The target is an ArsR-type helix-turn-helix domain protein from the Parcubacteria group, and the binder is an antibody Fv.

Target sequence: MRFDSPEADLIFTALGNKTRRRILQRLSQKPARSISELARAFGISNTAASNQIKILEQAELVIRSQRGKYNHVILAPERTLEILLAIASQFS

Starting design: VH: QVQLRESGPGLVKPSQTLSLTCTVSGDSVNSIMHLWNWIRQRPGRGLEWIGYIYHTGNFLYNPSLRSRIAISLETAKNQLSLRLSSVSAADTAIYYCARMRVLKIGSTFAKLFDFWGQGTLVTVSS VL: DIQMTQSPSSLSASVGDRVTITCRASHNIDSNLNWYQQKPGKAPKLLIYAASNLHSGVPSRFSGSGSRTDFTLTISSLQPEDFAAYYCQQYYSNPKTFGQGTRLEIK

The two are predicted to dock like this:
């Protein structure tokens, strides 16, 4: 990821919202089993939660993975590591 | 000094669940810098990525196997595990665990399997 | 899924030969390609990452080149310990996928 790329623009746009940052922080603890689980946790409608997850997916910060009866919402580990490494390099 | 070692039964009957453990030494499965993978090598089919798990419990599975896979961490024992349900002869393979490292190269990243276990053969036979 | 196709499937060569193995991706993968060596009964060993970067401890006779869809692994002067199978692997997208392998045999 280049810091000044369209890819980086999607990431910064996705991170520019307080609710989306809180969702990411929650997902860094463990996967959510569904969008409904996140909607309840944040006191928002299923539609509002779905819209937030779509934005996070476009930035590849979140992945959806069907397993059994649940379509999990997962913090994307590879993108997490990429952002960590990119940020660390800016201050070294 | 990083070492990975697979263990588990070498023979599994069809329709049962294949269960493997990977023990890690010289590194921690709780490392924020690494992803812990399962990869298998089927006769005549080459290498196939099964999936990975991150220290947070976040995982990703190969879509071809996704409904049958469960990967988990046992941090107290510094282990990761693989369960593959409803096995058939097509699941006969050498199973490897592998550490994935992410490196920054200029403005891009490399993602590579730098340490592998020795592999364990699992035969699915009635 | 991104399919990786290696050529040739097998190859016979003599010690001292220059050997070239190719890998083609079904889609553009930029330079997101690794090369591994696997000896019989052993796990794969990383040789090259990001198309052209030599992994630590790998002899300098190994080199990689290419980008987008076409990649090459070269051994400049084949040694007895180089007789093995070789695999390319893409990490551009998930699932991670491997080429079918190239077996390098002694002539």
């Amino acid at each position: 990821m280049r810091f000044d790329s369209p890819e980086a623009d999607l990431i910064f746009t996705a991170l520019g919202n307080k609710t989306r940052r809180r969702i990411l922080q929650r997902l860094s603890q463990k996967p959510a089993r569904s969008i409904s689980e996140l909607a309840r946790a944040f006191g928002i409608s299923n539609t509002a939660a779905s819209n937030q997850i779509k934005i996070l997916e476009q930035a590849e910060l979140v992945i959806r993975s069907q397993r059994g009866k649940y379509n999990h919402v997962i913090l994307a580990p590879e993108r997490t590591l990429e952002i960590l490494l990119a940020i660390a390099s800016q201050f070294s | 000094q990083v070492q990975l070692r697979e263990s588990g039964p070498g023979l599994v009957k069809p329709s049962q669940t294949l269960s493997l453990t990977c023990t890690v030494s010289g590194d921690s499965v709780n490392s924020i810098m690494h992803l812990w993978n399962w990869i298998r090598q089927r006769p005549g089919r080459g290498l196939e990525w099964i999936g990975y798990i991150y220290h947070t419990g976040n995982f990703l599975y190969n879509p071809s196997l996704r409904s049958r896979i469960a990967i988990s961490l046992e941090t107290a024992k510094n282990q990761l595990s693989l369960r593959l349900s409803s096995v058939s002869a097509a699941d006969t393979a050498i199973y490897y665990c592998a550490r994935m490292r992410v490196l920054k190269i200029g403005s891009t990243f490399a993602k590579l399997f730098d340490f592998w276990g020795q592999g364990t053969l699992v035969t699915v036979s009635s | 899924d991104i399919q990786m196709t290696q050529s040739p499937s097998s190859l016979s060569a003599s010690v001292g030969d220059r050997v070239t193995i190719t890998c083609r991706a079904s889609h553009n993968i930029d330079s997101n390609l690794n090369w591994y060596q696997q000896k019989p009964g052993k796990a794969p060993k990383l040789l090259i990452y990001a198309a052209s970067n030599l992994h630590s401890g790998v002899p300098s006779r190994f080199s990689g080149s290419g980008s987008r869809t076409d990649f090459t692994l070269t051994i400049s002067s084949l040694q007895p310990e180089d007789f093995a199978a070789y695999y390319c692997q893409q990490y551009y997208s998930n699932p991670k996928t491997f080429g079918q392998g190239t077996r390098l045999e002694i002539k």

Residues are numbered sequentially along each chain, not by an antibody scheme. Nothing here is measured: all structures and effects on binding come from computational prediction.

The starting design binds mostly through its heavy chain. CDR-H1 and CDR-H3 cover a target helix bearing Leu81 and Leu85, while CDR-H2 lies across target Pro77 and the strands carrying Ile63, Arg67, Ile74 and Leu75. Heavy-chain Lys111 forms salt bridges with target Glu78 and Glu82, and light-chain Lys96 also pairs with Glu78.

## Round 1

Heavy-chain M100Y and light-chain N94P alter two neighbours of target Glu78: Met100 packs against it and Asn94 donates a hydrogen bond. In silico, the pair should leave affinity about the same, and it is not kept. Tyr100 still lies against the glutamate, while Pro94 makes no lasting contact. Heavy-chain Tyr52 also loses its hydrogen bond to Glu78, suggesting that this residue can spare some neutral partners.

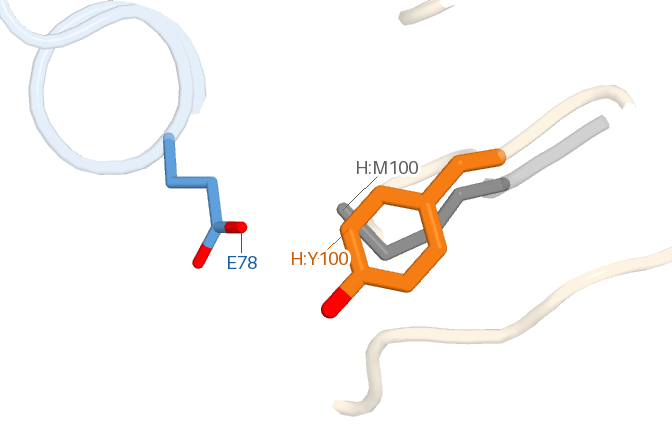
Heavy-chain M100Y beside target Glu78, with the old side chain gray, the new one orange and target residues blue. Dashes in these pictures mark polar contacts in a single prediction; the text follows the consensus of the predictions, so the two can differ.

## Round 2

Heavy-chain I32N/V102L is combined with light-chain N94Y/K96R. Ile32 grazes target Leu81 and Leu84, Val102 rests on Leu81 and Leu85, and both light-chain residues engage Glu78. The predicted bottom line is much poorer binding, and the set is dropped. No reliable pose emerges. Three substitutions add bulk at existing contacts, so crowding is plausible, but none can be singled out.

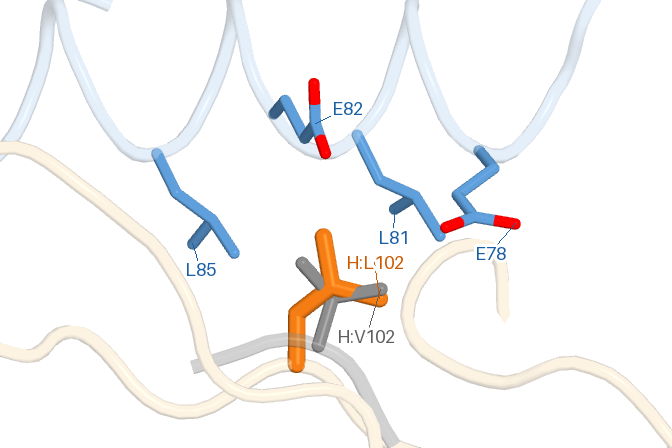
Heavy-chain V102L with target Glu78, Leu81, Glu82 and Leu85.

## Round 3

Heavy-chain Y52K/L103N replaces a tyrosine that covers target Pro77 and hydrogen-bonds to Glu78, and a leucine that only brushes Leu85. The change is predicted to hurt binding badly and is discarded. The model cannot place this variant with confidence. A flexible lysine may be a poor substitute for a flat ring against proline, although L103N could contribute.

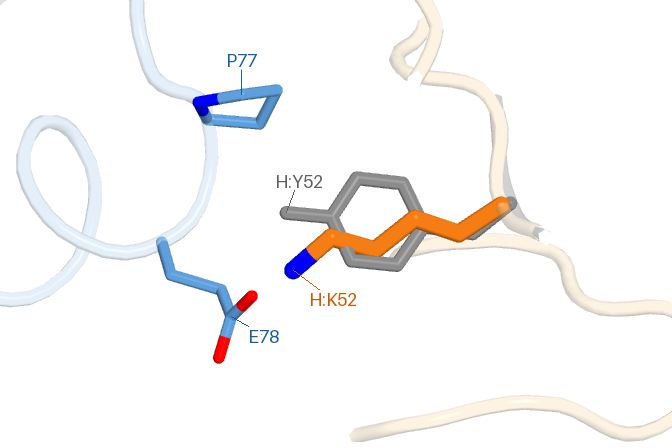
Heavy-chain Y52K, laid onto the earlier design's pose, with target Pro77 and Glu78.

## Round 4

Heavy-chain N58S shortens a residue that hydrogen-bonds to the backbone of target Leu27 and Leu75 and contacts the Ile74–Leu75 stretch. Predicted binding goes up sharply, and this becomes the running best. Ser58 keeps the bond to Leu75 and sits against Ile74 and Pro77. Heavy-chain Phe59 gains a backbone hydrogen bond to target Ser65 and heavy-chain Arg66 reaches Gln66, while heavy-chain Ile69 releases Arg67. The smaller polar side chain probably lets CDR-H2 settle better against the strands.

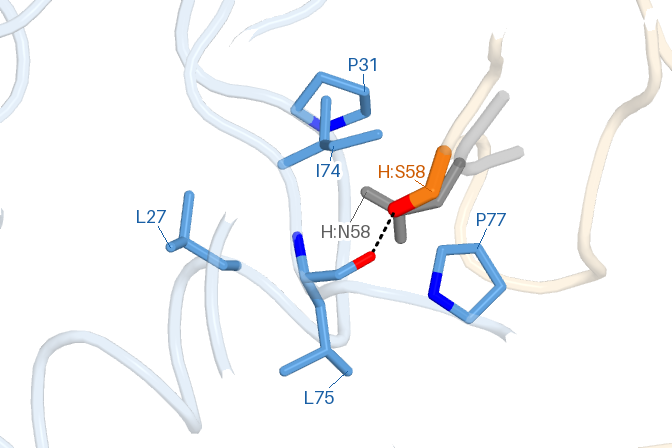
Heavy-chain N58S with target Leu27, Pro31, Ile74, Leu75 and Pro77.

## Round 5

Heavy-chain S58R puts a long, charged side chain in place of the serine that engages target Ile74, Leu75 and Pro77. In terms of predicted binding, it is a large step backward, so Ser58 stays. Arg58 bonds to the backbone of target Ser28 instead of Leu75, and nearby heavy-chain contacts with Pro77, Ser28 and Pro31 disappear. New hydrogen bonds to target Arg67 do not compensate. The site appears too tight for arginine.

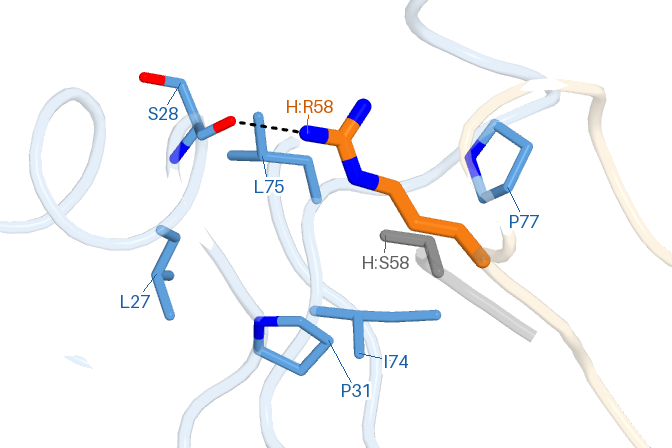
Heavy-chain S58R with target Leu27, Ser28, Pro31, Ile74, Leu75 and Pro77.

## Round 6

In heavy-chain T56N/S107E, the threonine rests on target Ser28, and the serine touches Arg2 and shares a backbone hydrogen bond with Met1. With the running best as the baseline, the pair raises computed affinity, and both substitutions are carried forward. Asn56 adds hydrogen bonds to the backbone of target Leu27 and Ser28, whereas Glu107 repeats the serine's contacts. An amide suits the exposed carbonyls at a helix end, making Asn56 the likelier contributor, though it is not tested alone.

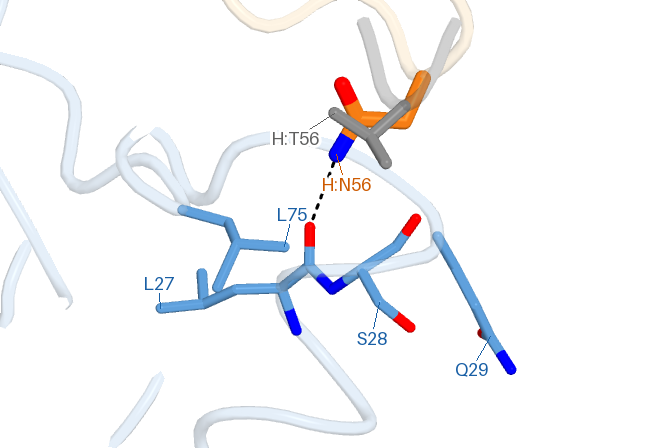
Heavy-chain T56N with target Leu27, Ser28, Gln29 and Leu75.

## Round 7

Heavy-chain Y54N/G57P/M100F accompanies light-chain N94T. Tyr54 contacts target Pro77, Gly57 skims Pro31, and Met100 and Asn94 meet Glu78. In silico, the set should make little difference to affinity, and it is not adopted. Pro57 now packs against Pro31 and Phe100 stays on Glu78, but Asn54 and Thr94 scarcely reach the target. Gains and losses may cancel.

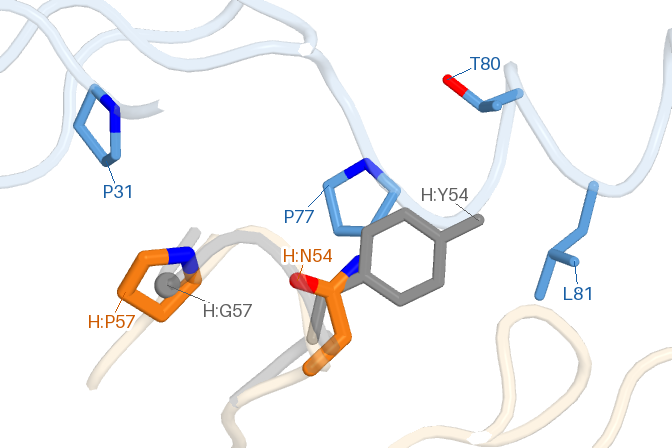
Heavy-chain Y54N/G57P with target Pro31, Pro77, Thr80 and Leu81.

## Round 8

Heavy-chain N56L replaces the amide bonded to the backbone of target Leu27 and Ser28 with a nonpolar group of similar size. The bottom line is poorer predicted binding, so Asn56 remains. Leu56 touches target Gln29 but cannot form either bond, and heavy-chain Ser58 loses its hold on Leu75 and Pro77. This supports a preference for hydrogen bonding at position 56.

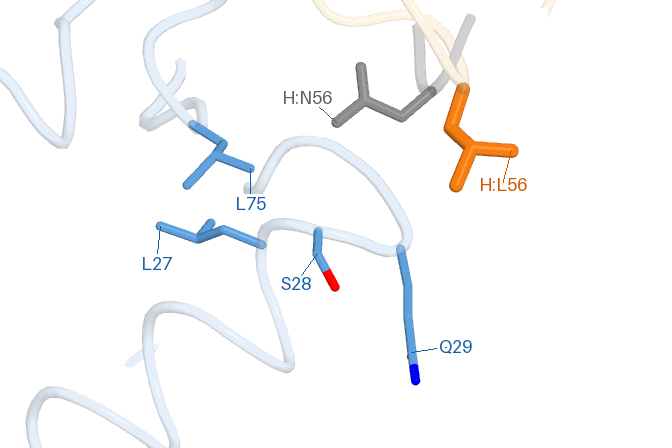
Heavy-chain N56L with target Leu27, Ser28, Gln29 and Leu75.

## Round 9

Heavy-chain T108R/F109L changes a threonine that grazes target Met1 and a phenylalanine that spans Met1, Glu82 and Leu85. The change is expected to hurt binding and is rejected. Arg108 finds no stable partner. Leu109 retains Glu82 and Leu85 but misses Met1, and heavy-chain Val102 slips off Leu85. The broad ring may be needed to fill this space, although the arginine's effect cannot be separated.

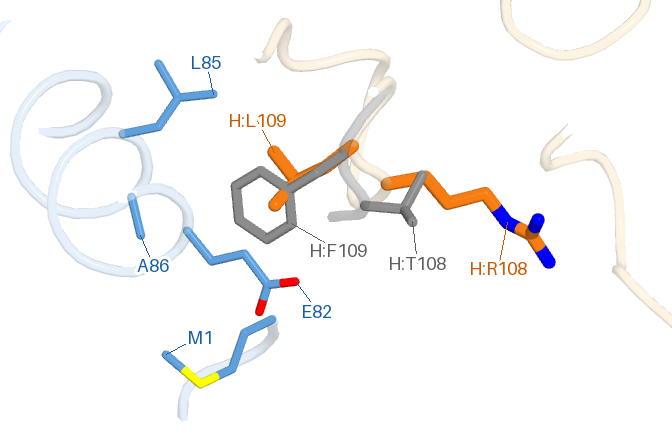
Heavy-chain T108R/F109L with target Met1, Glu82, Leu85 and Ala86.

## Round 10

Heavy-chain I32F/L103V/K104A/T108S includes one well-engaged residue, Lys104, which lies along target Leu85, Ala86 and Ser89. Ile32 only brushes Leu81 and Leu84, as Leu103 does Leu85 and Thr108 does Met1. Modelled binding stays put, and the running best is unchanged. Ala104 gives up most of the lysine's contact, while Val103 and Ser108 remain marginal. Phe32 reaches target Leu84 and heavy-chain Glu107 forms a salt bridge with Arg2. Either Lys104 contributes little or these gains offset its loss.

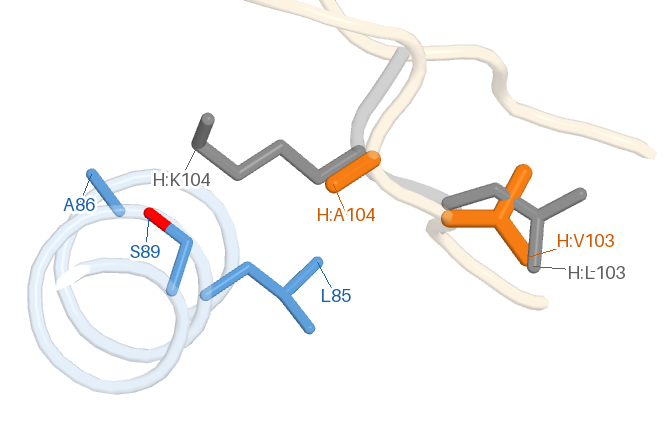
Heavy-chain L103V/K104A with target Leu85, Ala86 and Ser89.

## Round 11

Heavy-chain M33F/F59S/L60F/Y61D falls mostly on the strand-facing surface. Phe59 covers target Ser65, Gln66, Arg67 and His72, Leu60 skims Ile63 and Ser65, and Tyr61 lies on Arg67; Met33 contacts Leu81. For predicted binding, this is a step backward from the running best, and it is dropped. Ser59 keeps the backbone bond to Ser65 and adds a hydrogen bond to Arg67 but covers less surface. Phe60 packs against Ile63, whereas Phe33 and Asp61 make only glancing contact. Lost aromatic packing on the strands is one plausible cause.

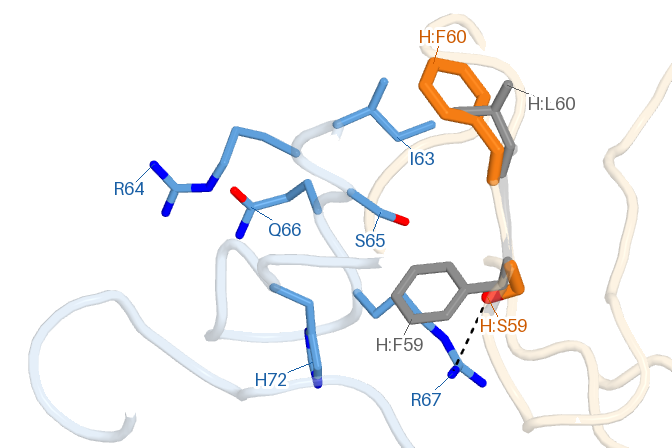
Heavy-chain F59S/L60F with target Ile63, Arg64, Ser65, Gln66, Arg67 and His72.

## Round 12

Heavy-chain N56F/S58G/L103I/E107I replaces Asn56 and Ser58, which bond to the target backbone at Leu27, Ser28 and Leu75. It also alters Leu103, near target Leu85, and Glu107, against Met1 and Arg2. Relative to the running best, the set lowers predicted affinity and is not kept. Phe56 lies on Ser28 and Leu75, Gly58 makes little contact, and both isoleucines behave like their predecessors. The missing hydrogen bonds from positions 56 and 58 are the likeliest explanation.

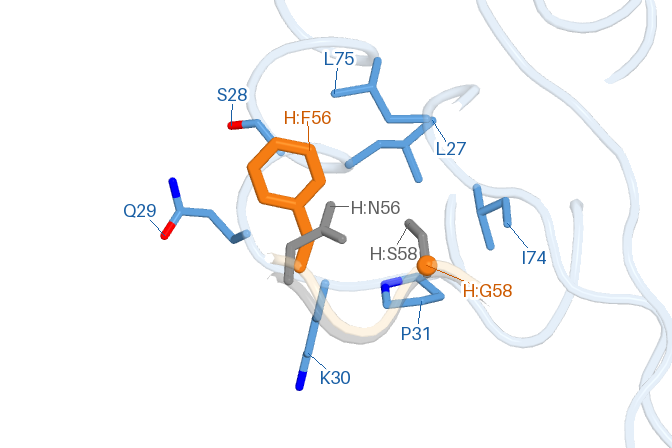
Heavy-chain N56F/S58G with target Leu27, Ser28, Gln29, Lys30, Pro31, Ile74 and Leu75.

## Round 13

In heavy-chain I32F/Y54W/K104P/E107S, the outgoing Ile32 grazes target Leu81 and Leu84, and Tyr54 contacts Pro77. Lys104 lies along Leu85, Ala86 and Ser89, and Glu107 meets Met1 and Arg2. In silico, affinity should be roughly unchanged, so the running best stands. Trp54 spreads over target Leu75, Pro77, Thr80 and Leu81, and Phe32 engages Leu81 and Leu84. However, Pro104 retains only Leu85, Ser107 retains only the Met1 bond, and heavy-chain Ser58 loses its bond to Leu75. These losses may offset the added packing.

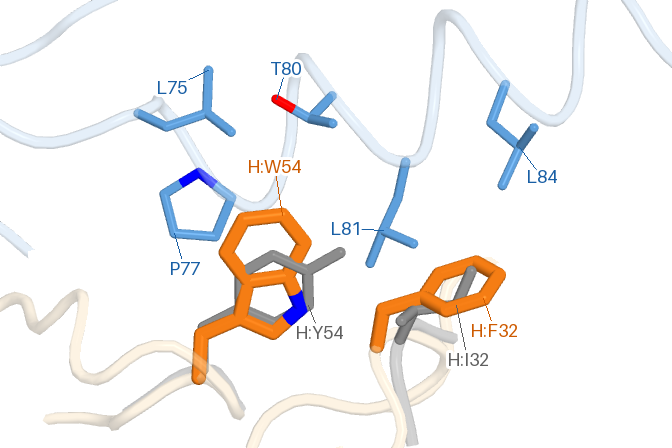
Heavy-chain I32F/Y54W with target Leu75, Pro77, Thr80, Leu81 and Leu84.

## Round 14

Heavy-chain Y52G/S58L/F109T/K111H alters Tyr52 on target Pro77 and Glu78, Ser58 at Ile74, Leu75 and Pro77, Phe109 on Met1, Glu82 and Leu85, and the Lys111 salt bridges to Glu78 and Glu82. The computed bottom line is far poorer binding, and the set is discarded. No dependable pose is found. Removing two rings and a reliable positive charge while enlarging position 58 offers several possible causes.

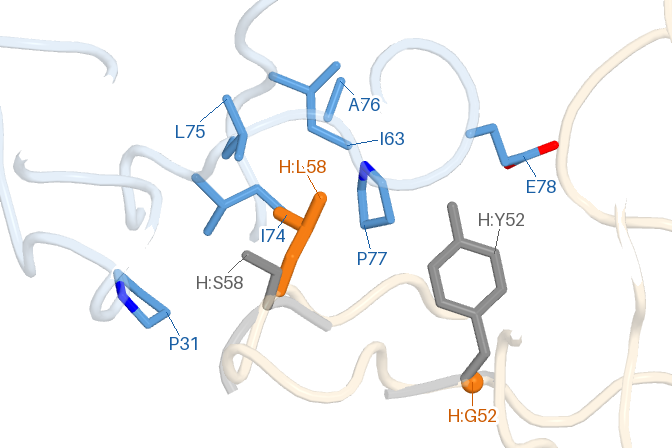
Heavy-chain Y52G/S58L, laid onto the earlier design's pose, with target Pro31, Ile63, Ile74, Leu75, Ala76, Pro77 and Glu78.

## Round 15

Light-chain N94E swaps a hydrogen-bond donor to target Glu78 for an acid. The change is predicted to be about neutral for binding and is not adopted. Glu94 sits close to Glu78, which would ordinarily cause repulsion. The contacts do not explain the tolerance, though nearby antibody lysines might soften the charge.

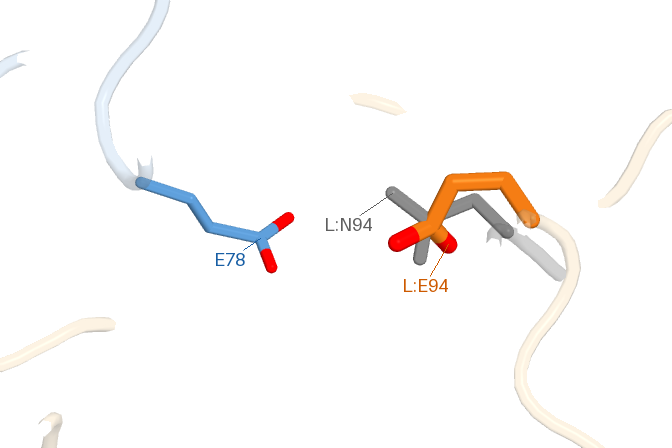
Light-chain N94E with target Glu78.

## Round 16

Heavy-chain I32F enlarges a residue that only brushes target Leu81 and Leu84. Predicted binding stays about level, and Ile32 is retained. Phe32 packs against Leu84, but heavy-chain Met33 loses Leu81, apparently trading one hydrophobic contact for another.

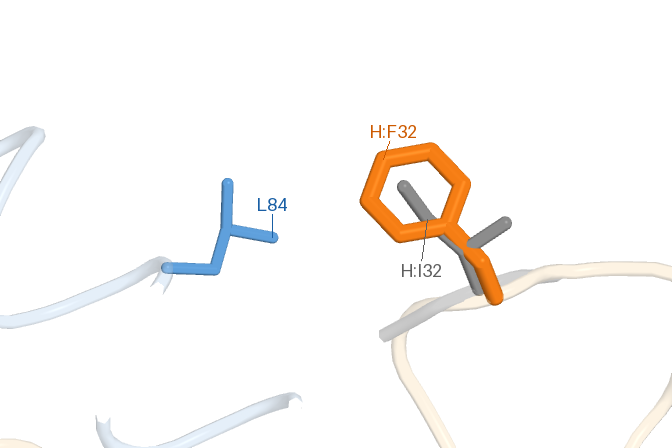
Heavy-chain I32F with target Leu84.

## Round 17

In heavy-chain N30S/L35I/Y54W/M100L, Asn30 has no lasting target contact, Leu35 meets target Pro77 and Leu81, Tyr54 meets Pro77, and Met100 meets Glu78. In terms of predicted binding, the set improves on the running best, and all four substitutions are kept. Trp54 covers Leu75, Pro77, Thr80 and Leu81, and Ile35 adds Glu78 to the leucine's contacts. Ser30 remains unengaged, while Leu100 and heavy-chain Tyr52 draw back from Glu78. Heavy-chain Tyr61 gains a hydrogen bond to target Arg67. Fuller packing around Pro77 and Leu81 is a plausible reason, but Trp54 cannot take sole credit, having also appeared in a neutral set.

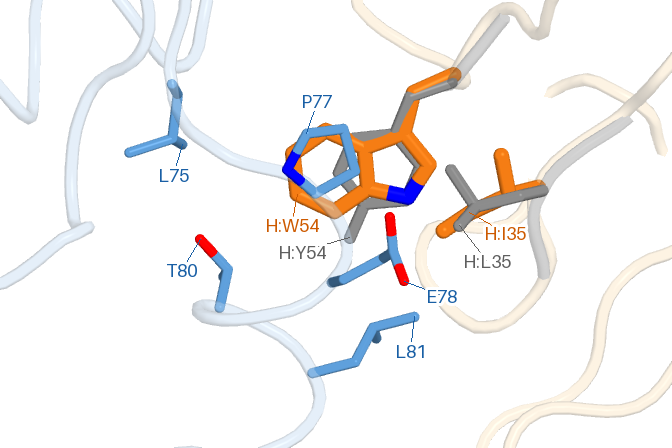
Heavy-chain L35I/Y54W with target Leu75, Pro77, Glu78, Thr80 and Leu81.

## Final design and target preferences

The best design overall comes from round 17 and carries heavy-chain N30S/L35I/Y54W/T56N/N58S/M100L/S107E. Its interface is modelled with confidence, and it is predicted to bind far better than the start.

Final design: VH: QVQLRESGPGLVKPSQTLSLTCTVSGDSVSSIMHIWNWIRQRPGRGLEWIGYIWHNGSFLYNPSLRSRIAISLETAKNQLSLRLSSVSAADTAIYYCARLRVLKIGETFAKLFDFWGQGTLVTVSS VL: DIQMTQSPSSLSASVGDRVTITCRASHNIDSNLNWYQQKPGKAPKLLIYAASNLHSGVPSRFSGSGSRTDFTLTISSLQPEDFAAYYCQQYYSNPKTFGQGTRLEIK

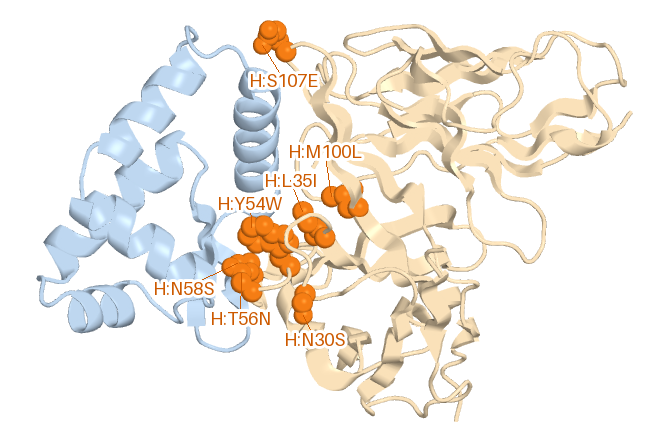
The final complex, with the target pale blue, the binder pale orange and side chains that differ from the start shown as orange spheres.

The clearest preference in the predictions is for compact polar side chains facing the target backbone: heavy-chain Ser58 at Leu75 and Asn56 at Leu27 and Ser28. Single substitutions support both. A long side chain at 58 and a nonpolar one at 56 are best avoided.

The predictions also favor hydrophobic cover over target Pro77, Leu81 and Leu85, supplied by heavy-chain Met33, Ile35, Tyr52, Trp54, Val102 and Phe109, with Phe59 and Tyr61 on the strand around Arg67. Every variant that removes the ring at 52, 59, 61 or 109 fares worse, though always alongside other substitutions. Heavy-chain Lys111 and light-chain Lys96 complement the target's acidic surface at Glu78 and Glu82; they are replaced only within sets that lose a reliable pose, so retaining them is the cautious choice.

Heavy-chain positions 32, 100 and 104 and light-chain position 94 appear more permissive, and heavy-chain 107 keeps its backbone bond to target Met1 with each side chain tried. Extra contact at the margin, as with heavy-chain Phe32, brings no predicted benefit on its own.